# Designing a minibinder for RNA pyrophosphohydrolase

Target, RNA pyrophosphohydrolase: MIDGDGFRPNVGIVICNRNGQVLWARRYGQHSWQFPQGGVDDGETPEQAMFRELYEEIGLKQDDVTILATSRNWLKYRLPKRLIRWESKPVCIGQKQKWFLLRLDAAKEACIQFGCHGQPEFDDWRWVSYWYPVRQVVSFKREVYRRVMKEFAAIAMPYLPPVAKKEPRRKGYR

Starting binder: MKMSKKEKKKFVKELKELAKLFKKNLKYFEKLLKLIEENREYFTEEEYQEYKKFVKHYKENVETMEELYKEEKQ

This is the structural model for those sequences.
């Protein structure tokens, strides 16, 4: 539902691995890449919308990922004027996005699947360097990406390496 | 919508501060990797390769951050 200021609620998803890389996805049939994102339906919380979009766009289920962070505030961007449909009631002038930082472990990469719900949104993905998306995203989203990546940086790029050991294993005595 | 001049200046400053922090962390992780290599018998191959991969990608993140800083600064 478009709010009183003309912004449509939306969620964005940054998926990182334990090495501080982020999942970058190619829009179906295009050369443009972005983070997964989608609208918040009536009656959904932002988290509910995030998991629905995660599954629909990337094929990952709730138990495939860990939520590491959510953005503190709605992050707004305005649509370019040429994309605004002034005849609409109410008029949508932009998006307001709640962002989520998720961790995907290597064992769950095989769960990534496009086309889980109708026409696929994406047709390829890859791990990229944490700041790379800010450089590459379409210009009208860049300010939101700057804010998101700045907010999540210390969580996604820890100053102590995470060691994902299931059990300590030693071959000899110490 | 374009980032205001003030907002861009703030972002560039914050990016510079983060780059300093992460470069310092990278030096620490590189030293720790050297110590792990010197004490190889205490680590499984899996543990060693995971840490080595972590340091590699941390370095790439720092490099990409510095590249972004140059672009945003101009």
């Amino acid at each position: 539902m478009i709010d009183g200021d003309g912004f449509r609620p939306n969620v964005g998803i940054v998926i990182c691995n334990r090495n501080g890389q982020v999942l970058w996805a190619r829009r179906y049939g295009q050369h443009s890449w972005q983070f997964p994102q989608g609208g918040v339906d009536d009656g959904e919380t932002p988290e509910q919308a995030m998991f629905r979009e995660l599954y629909e766009e990337i094929g990952l289920k709730q138990d495939d990922v860990t939520i590491l962070a959510t953005s503190r505030n709605w992050l707004k961007y305005r649509l370019p004027k040429r994309l605004i449909r002034w005849e609409s009631k109410p008029v949508c002038i932009g998006q307001k996005q709640k962002w989520f930082l998720l961790r995907l472990d290597a064992a769950k990469e095989a769960c990534i699947q496009f086309g889980c719900h109708g026409q696929p949104e994406f047709d390829d993905w890859r791990w990229v360097s944490y700041w790379y998306p800010v450089r590459q995203v379409v210009s009208f989203k860049r300010e939101v990406y700057r804010r998101v990546m700045k907010e999540f940086a210390a969580i996604a790029m820890p100053y102590l390496p995470p060691v994902a050991k299931k059990e300590p294993r030693r071959k000899g005595y110490r | 919508m374009k980032m205001s001049k003030k907002e861009k200046k703030k972002f560039v400053k914050e990016l510079k501060e983060l780059a300093k922090l992460f470069k310092k962390n990278l030096k620490y992780f590189e030293k720790l990797l050297k110590l792990i290599e010197e004490n190889r018998e205490y680590f499984t191959e899996e543990e060693y390769q995971e840490y080595k991969k972590f340091v590699k990608h941390y370095k790439e993140n720092v490099e990409t951050m510095e590249e972004l800083y140059k672009e945003e600064k101009q």

All structures and binding outcomes here are computed, and none has been checked by experiment.

## 1. Phe11Leu + Leu15Trp + Met65Lys + Glu71Gln

The binder's Leu15 and Met65 rest on the target's Trp131, Phe11 lies against its Arg146, and Glu71 pairs with its Arg135. Is predicted binding impaired by these replacements?

Yes, severely. No reliable binding arrangement emerges. Added bulk and charge beside Trp131 may disrupt packing, though no single replacement can be blamed.

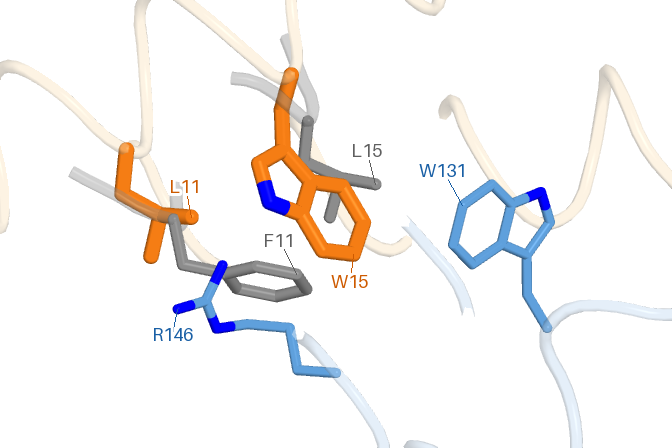
Phe11Leu and Leu15Trp near Trp131 and Arg146, with old side chains gray, new ones orange and target residues blue. Only one of the repeated predictions is pictured each time, with dashes for its possible hydrogen bonds; a bond that most other predictions lack is treated as absent in the text.

## 2. Tyr58Lys + Leu68Ile

In the binder's second helix, Tyr58 touches the target's Met157, and Leu68 its Trp131, Val134 and Arg135. Would this variant hurt the modelled grip?

Yes, greatly. Lys58 hydrogen-bonds to the backbone of the target's Pro158 and Ile68 keeps the same partners, but the binder shifts and its Leu18 leaves Trp131. Isoleucine's branching may fit this patch less well.

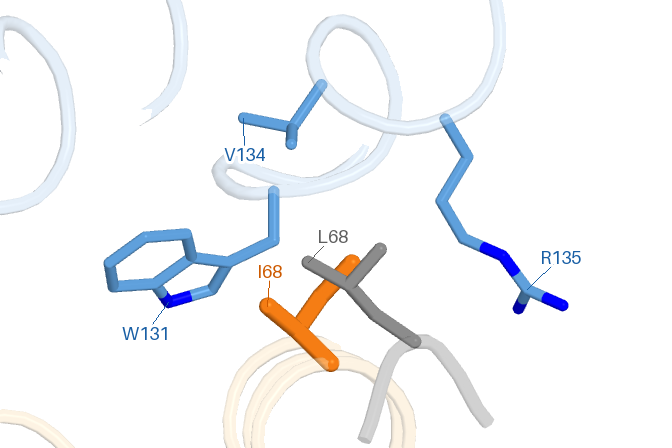
Leu68Ile beside the target's Trp131, Val134 and Arg135.

## 3. Tyr58Gln + Thr64Val

Tyr58 lies on the target's Met157, while Thr64 hydrogen-bonds to its Ser129 and touches Trp131 and Tyr132. Might this variant be expected to bind more poorly?

No; it should bind better, and becomes the best design so far. Gln58 hydrogen-bonds to the backbone of the target's Asn19, perhaps anchoring that loop. Val64 keeps threonine's neighbors without the hydrogen bond.

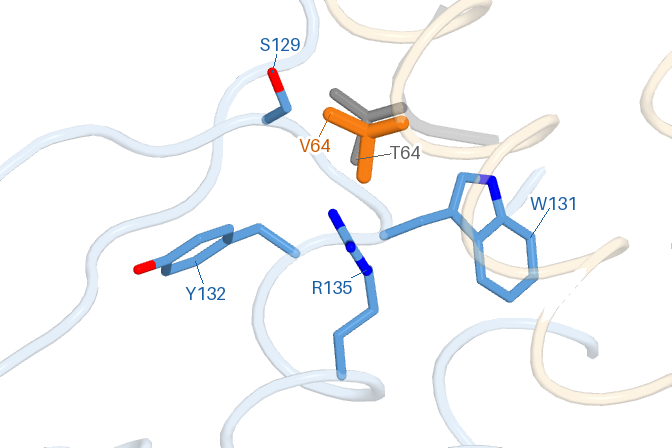
Thr64Val among the target's Ser129, Trp131 and Tyr132.

## 4. Met3Ala + Glu71Arg

Met3, in the binder's opening loop, touches the target's Glu143 and Arg146; Glu71 forms a salt bridge with its Arg135. Is predicted binding impaired?

No, it's preserved, though the replacements are not kept. Ala3 loses contact, and Arg71 lies against Arg135 despite their like charges. Neither original interaction appears essential.

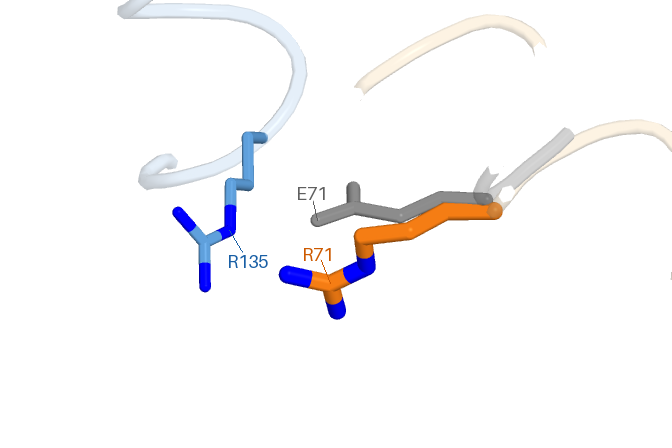
Glu71Arg next to the target's Arg135.

## 5. Phe22Lys + Glu50Phe

Phe22, in the first helix, meets the target's Met157, and Glu50 grazes its Val163. Would this variant loosen the modelled grip?

No, binding should hold steady, and the best design so far stands. Lys22 hydrogen-bonds to the target's Pro158 backbone, and Phe50 covers its Pro162, Val163 and Ala164. These gains may merely offset lost packing.

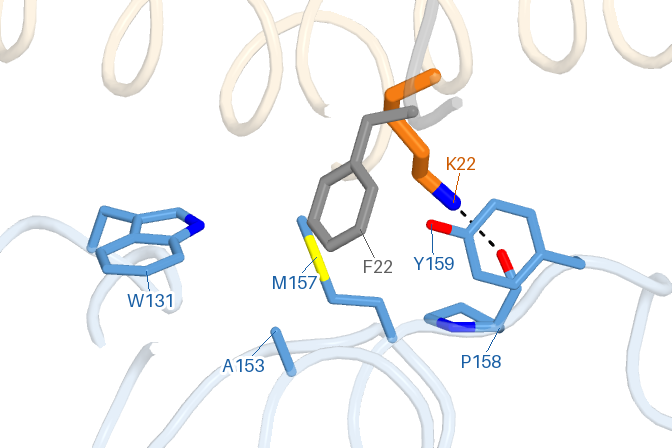
Phe22Lys near the target's Met157 and Pro158.

## 6. Leu32Thr + Tyr51Asn

Both original residues touch the target's Pro161, and Tyr51 also reaches its Val163. Might poorer binding be expected?

No; it should improve, and both replacements are kept. Thr32 stays on Pro161, while Asn51 meets Pro162 and Val163. The binder's Tyr28, Ile36 and Phe43 also gain contacts here, suggesting that smaller side chains let this proline-rich loop settle between the helices.

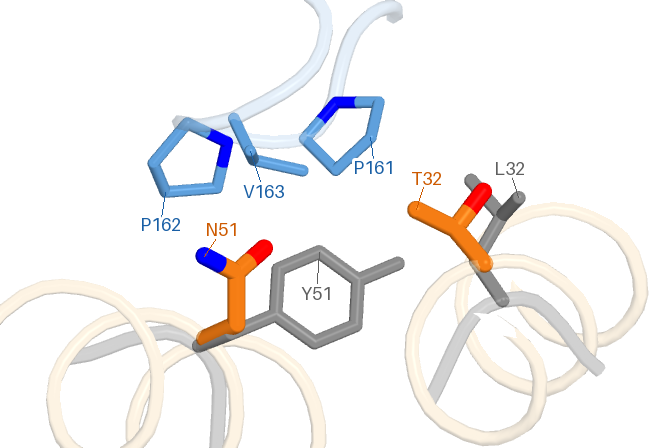
Tyr51Asn and Leu32Thr along the target's Pro161, Pro162 and Val163.

## 7. Phe11Asn + Glu71Trp

Phe11 lies against the target's Arg146 and Lys150, and Glu71 pairs with its Arg135. Is predicted binding impaired?

Yes, badly, so the variant is dropped. Asn11 reaches only Arg146, while Trp71 rests on the target's Arg135 and Arg142 without a salt bridge. A small amide probably cannot cover long basic side chains as a ring does.

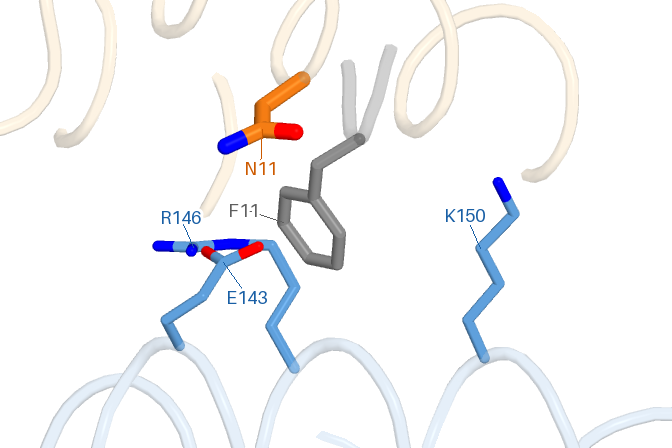
Phe11Asn by the target's Arg146 and Lys150.

## 8. Glu7Arg + Phe22Asp + Val64Ile + Glu71Ala

Glu7 and Glu71 pair with the target's Arg147 and Arg135. Phe22 touches its Met157, and Val64 its Ser129, Trp131 and Tyr132. Would this variant hurt the modelled grip?

Yes, it would weaken it sharply. Arg7 pairs with the target's Glu143 instead and Ile64 keeps its neighbors, but Asp22 hardly reaches Met157 and Ala71 loses contact. Several losses probably add up.

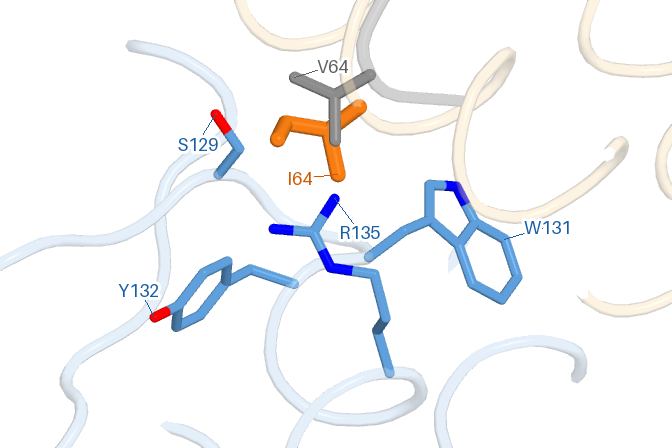
Val64Ile against the target's Ser129, Trp131 and Tyr132.

## 9. Leu21Ser + Phe54Met + Glu72Tyr

Leu21 touches the target's Met157, Phe54 spans its Asn19, Pro158, Pro161 and Pro162, and Glu72 pairs with its Arg146. Might this variant be expected to bind more poorly?

Yes, far more poorly. Ser21 still meets Met157, but Met54 retains only Asn19 and Tyr72 has no lasting partner. Losing both the salt bridge and a flat ring against the prolines is a plausible cause.

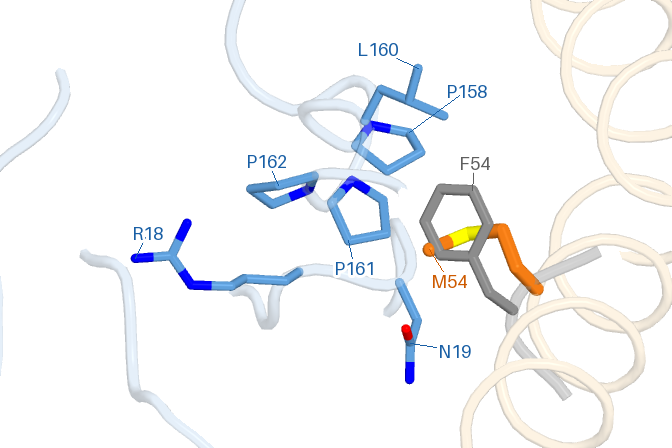
Phe54Met near the target's Asn19, Pro158, Pro161 and Pro162.

## 10. Leu21Gln + Phe22Leu + Glu72Met

Leu21 and Phe22 share the target's Met157, while Glu72 pairs with its Arg146. Is predicted binding impaired?

Yes, heavily. The binder repositions: its Gln21 loses contact, Leu22 moves to the target's Trp131, and Met72 only brushes the target's Arg142. Giving up both Met157 and Arg146 may free the helices to slide.

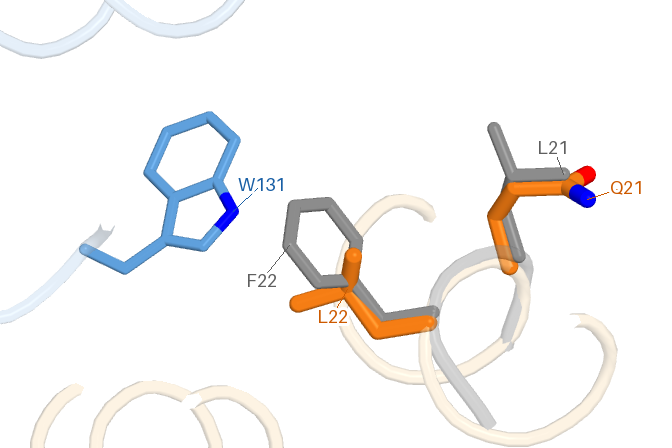
Phe22Leu and Leu21Gln with the target's Trp131, the old binder overlaid on the new pose.

## 11. Leu21Thr + Glu72Arg

Leu21 rests on the target's Met157, and Glu72 attracts its Arg146. Would this variant hurt the modelled grip?

Yes, markedly, and it is discarded. Thr21 makes no lasting contact, and Arg72 puts positive charge beside Arg146. Repulsion is a likely contributor, although position 21 changes too.

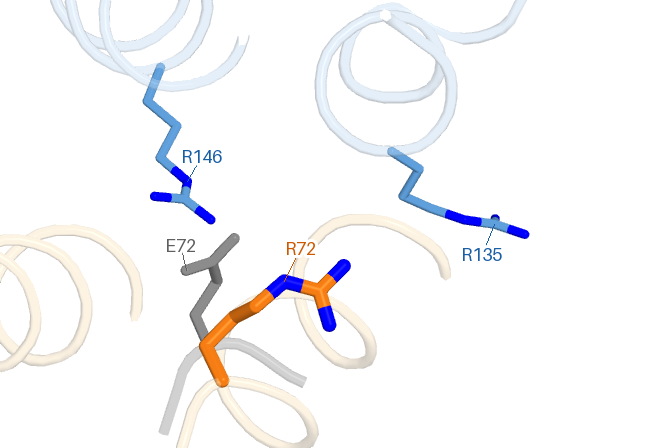
Glu72Arg near the target's Arg135 and Arg146.

## 12. Ser4Thr + Leu18Glu + Phe22Met + Glu67Lys

Ser4 has no steady partner. Leu18 touches the target's Trp131 and Ala153, Phe22 its Met157, and Glu67 its Arg135. Might poorer binding be expected?

No; this variant should bind better, and becomes the best design so far. Thr4 remains free, while Glu18, Met22 and Lys67 stay on Trp131, Met157 and Arg135, respectively. The binder's Asn61 trades a hydrogen bond to the target's Tyr130 backbone for one to Asn19. The contacts do not clearly explain the gain.

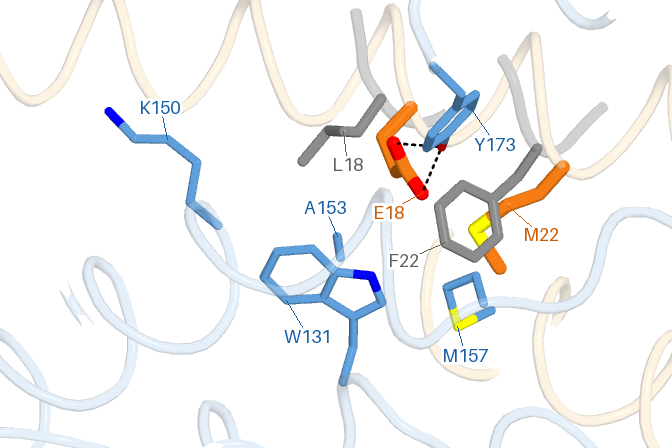
Leu18Glu and Phe22Met near the target's Trp131, Ala153 and Met157.

## 13. Gln58Tyr + Leu68Glu

Gln58 hydrogen-bonds to the target's Asn19 backbone, and Leu68 nestles against its Trp131, Val134 and Arg135. Is predicted binding impaired?

Yes, drastically, with no dependable placement of the binder. The starting design accommodates Tyr58, so suspicion falls mainly on forcing a charged glutamate into leucine's largely nonpolar site.

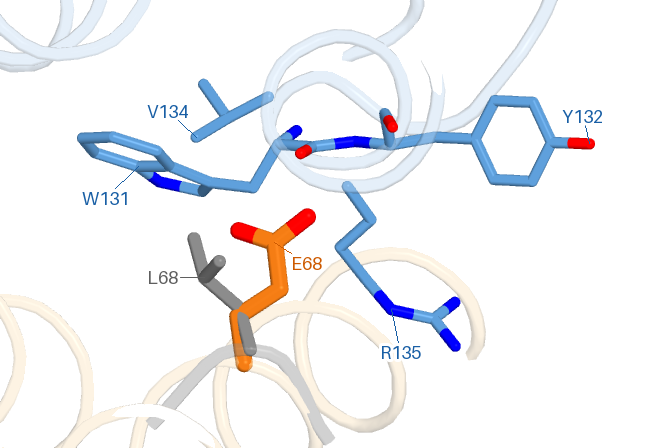
Leu68Glu by the target's Trp131, Val134 and Arg135, overlaid on the earlier design's pose.

## 14. Lys8Arg + Val64Thr

Lys8 sits near the target's like-charged Arg146, and Val64 touches its Ser129, Trp131 and Tyr132. Would this variant loosen the modelled grip?

No, binding should hold steady; neither replacement is kept. Arg8 preserves the charge, and Thr64 the shape and partners. This tolerance suggests that Gln58 mattered more than Val64 in variant 3.

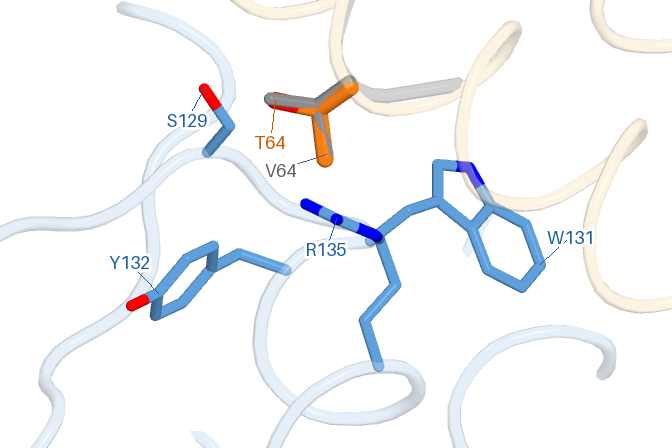
Val64Thr beside the target's Ser129, Trp131 and Tyr132.

## 15. Ile36Tyr + Glu72Gln

Ile36 touches the target's Val163, and Glu72 pairs with its Arg146. Might this variant be expected to bind more poorly?

Yes, much poorer binding is expected. The binder shifts, with Tyr36 moving to the target's Pro162 and Gln72 just skimming its Arg142. Glutamine resembles glutamate without the charge, so the missing salt bridge is a likely cause, though tyrosine's bulk may contribute.

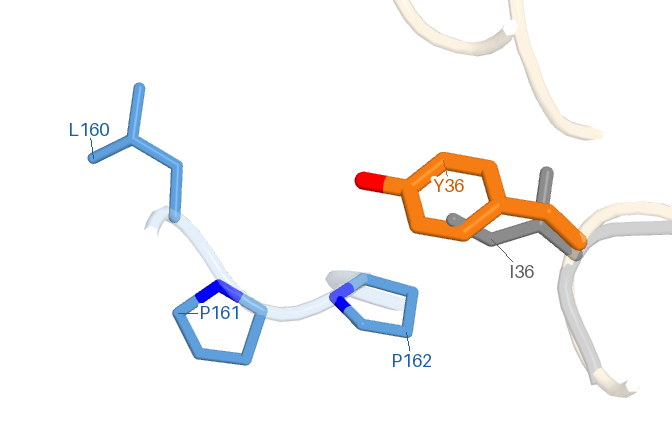
Ile36Tyr near the target's Pro161 and Pro162, the old binder overlaid on the new pose.

## 16. Phe11Asp + Glu18Lys

Both original residues touch the target's Trp131, and Phe11 also covers its Arg146 and Lys150. Is predicted binding impaired?

Yes, profoundly, and no convincing complex forms. Aspartate's charge might seem to suit these basic residues, but probably cannot replace the ring's packing. Lys18 may also be unwelcome near the target's Lys150.

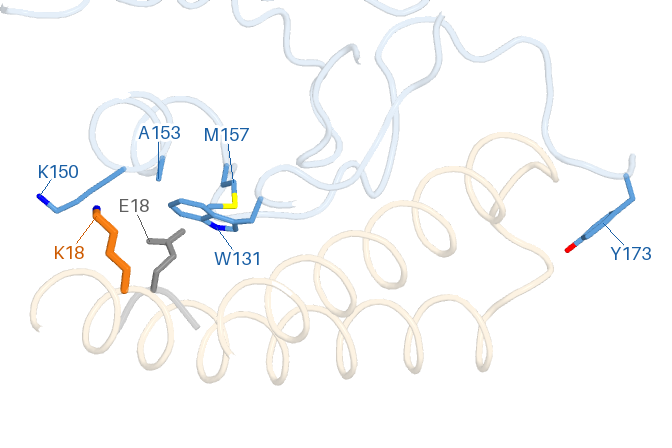
Glu18Lys near the target's Trp131 and Lys150.

## 17. Glu18Ile + Tyr28Arg + Leu35Tyr

Glu18 touches the target's Trp131 and Tyr28 its Pro161, while Leu35 has no steady partner. Would this variant hurt the modelled grip?

No, it would improve it, and all three replacements are kept. Ile18 offers Trp131 a nonpolar surface, Arg28 hydrogen-bonds to the target's Tyr159 backbone, and Tyr35 grazes its Lys166 and Glu167. The first two changes seem the likeliest contributors, but neither is tested alone.

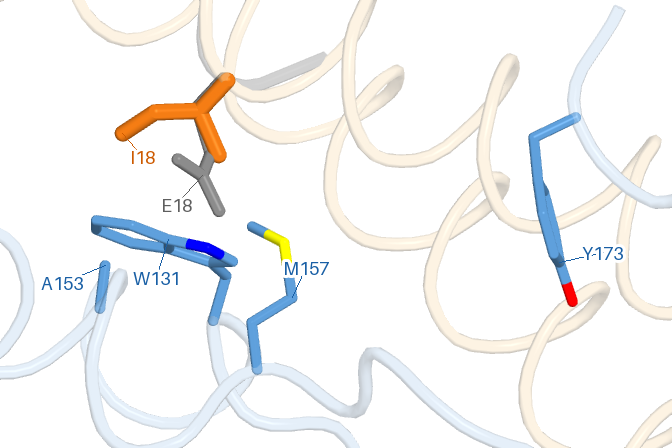
Glu18Ile near the target's Trp131, Ala153 and Met157.

## What this target wants

Variant 17 is the best overall, building on variants 3, 6 and 12, and is predicted to bind far better than the starting design.

Final binder: MKMTKKEKKKFVKELKEIAKLMKKNLKRFEKTLKYIEENREYFTEEEYQENKKFVKHQKENVEVMEKLYKEEKQ

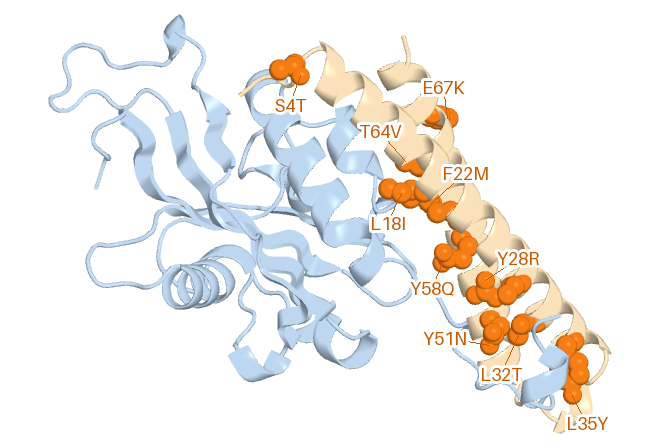
The final complex, with the target pale blue, the binder pale orange and side chains that differ from the start as orange spheres.

The predictions favor a nonpolar cluster around the target's Trp131, formed by the binder's Phe11, Leu15, Ile18, Val64, Met65 and Leu68. Position 64 also accepts threonine, and position 18 glutamate. Beside this cluster, they favor an aromatic ring at 11 against the target's Arg146 and Lys150, and glutamate at 72 to pair with Arg146. The salt bridge from position 71 appears more dispensable.

Along the target's proline-rich loop, the favored binder has rings at 29 and 54, smaller side chains at 32 and 51, and leucine at 21 against Met157. Its Arg28, Gln58 and Asn61 supply hydrogen bonds to exposed target backbone.

The predictions argue against replacing Phe11, Leu68 or Glu72, putting polar residues at 21, or giving up the ring at 54. Every variant that does so fares far worse, although each carries several replacements, so the role of any one position remains an inference.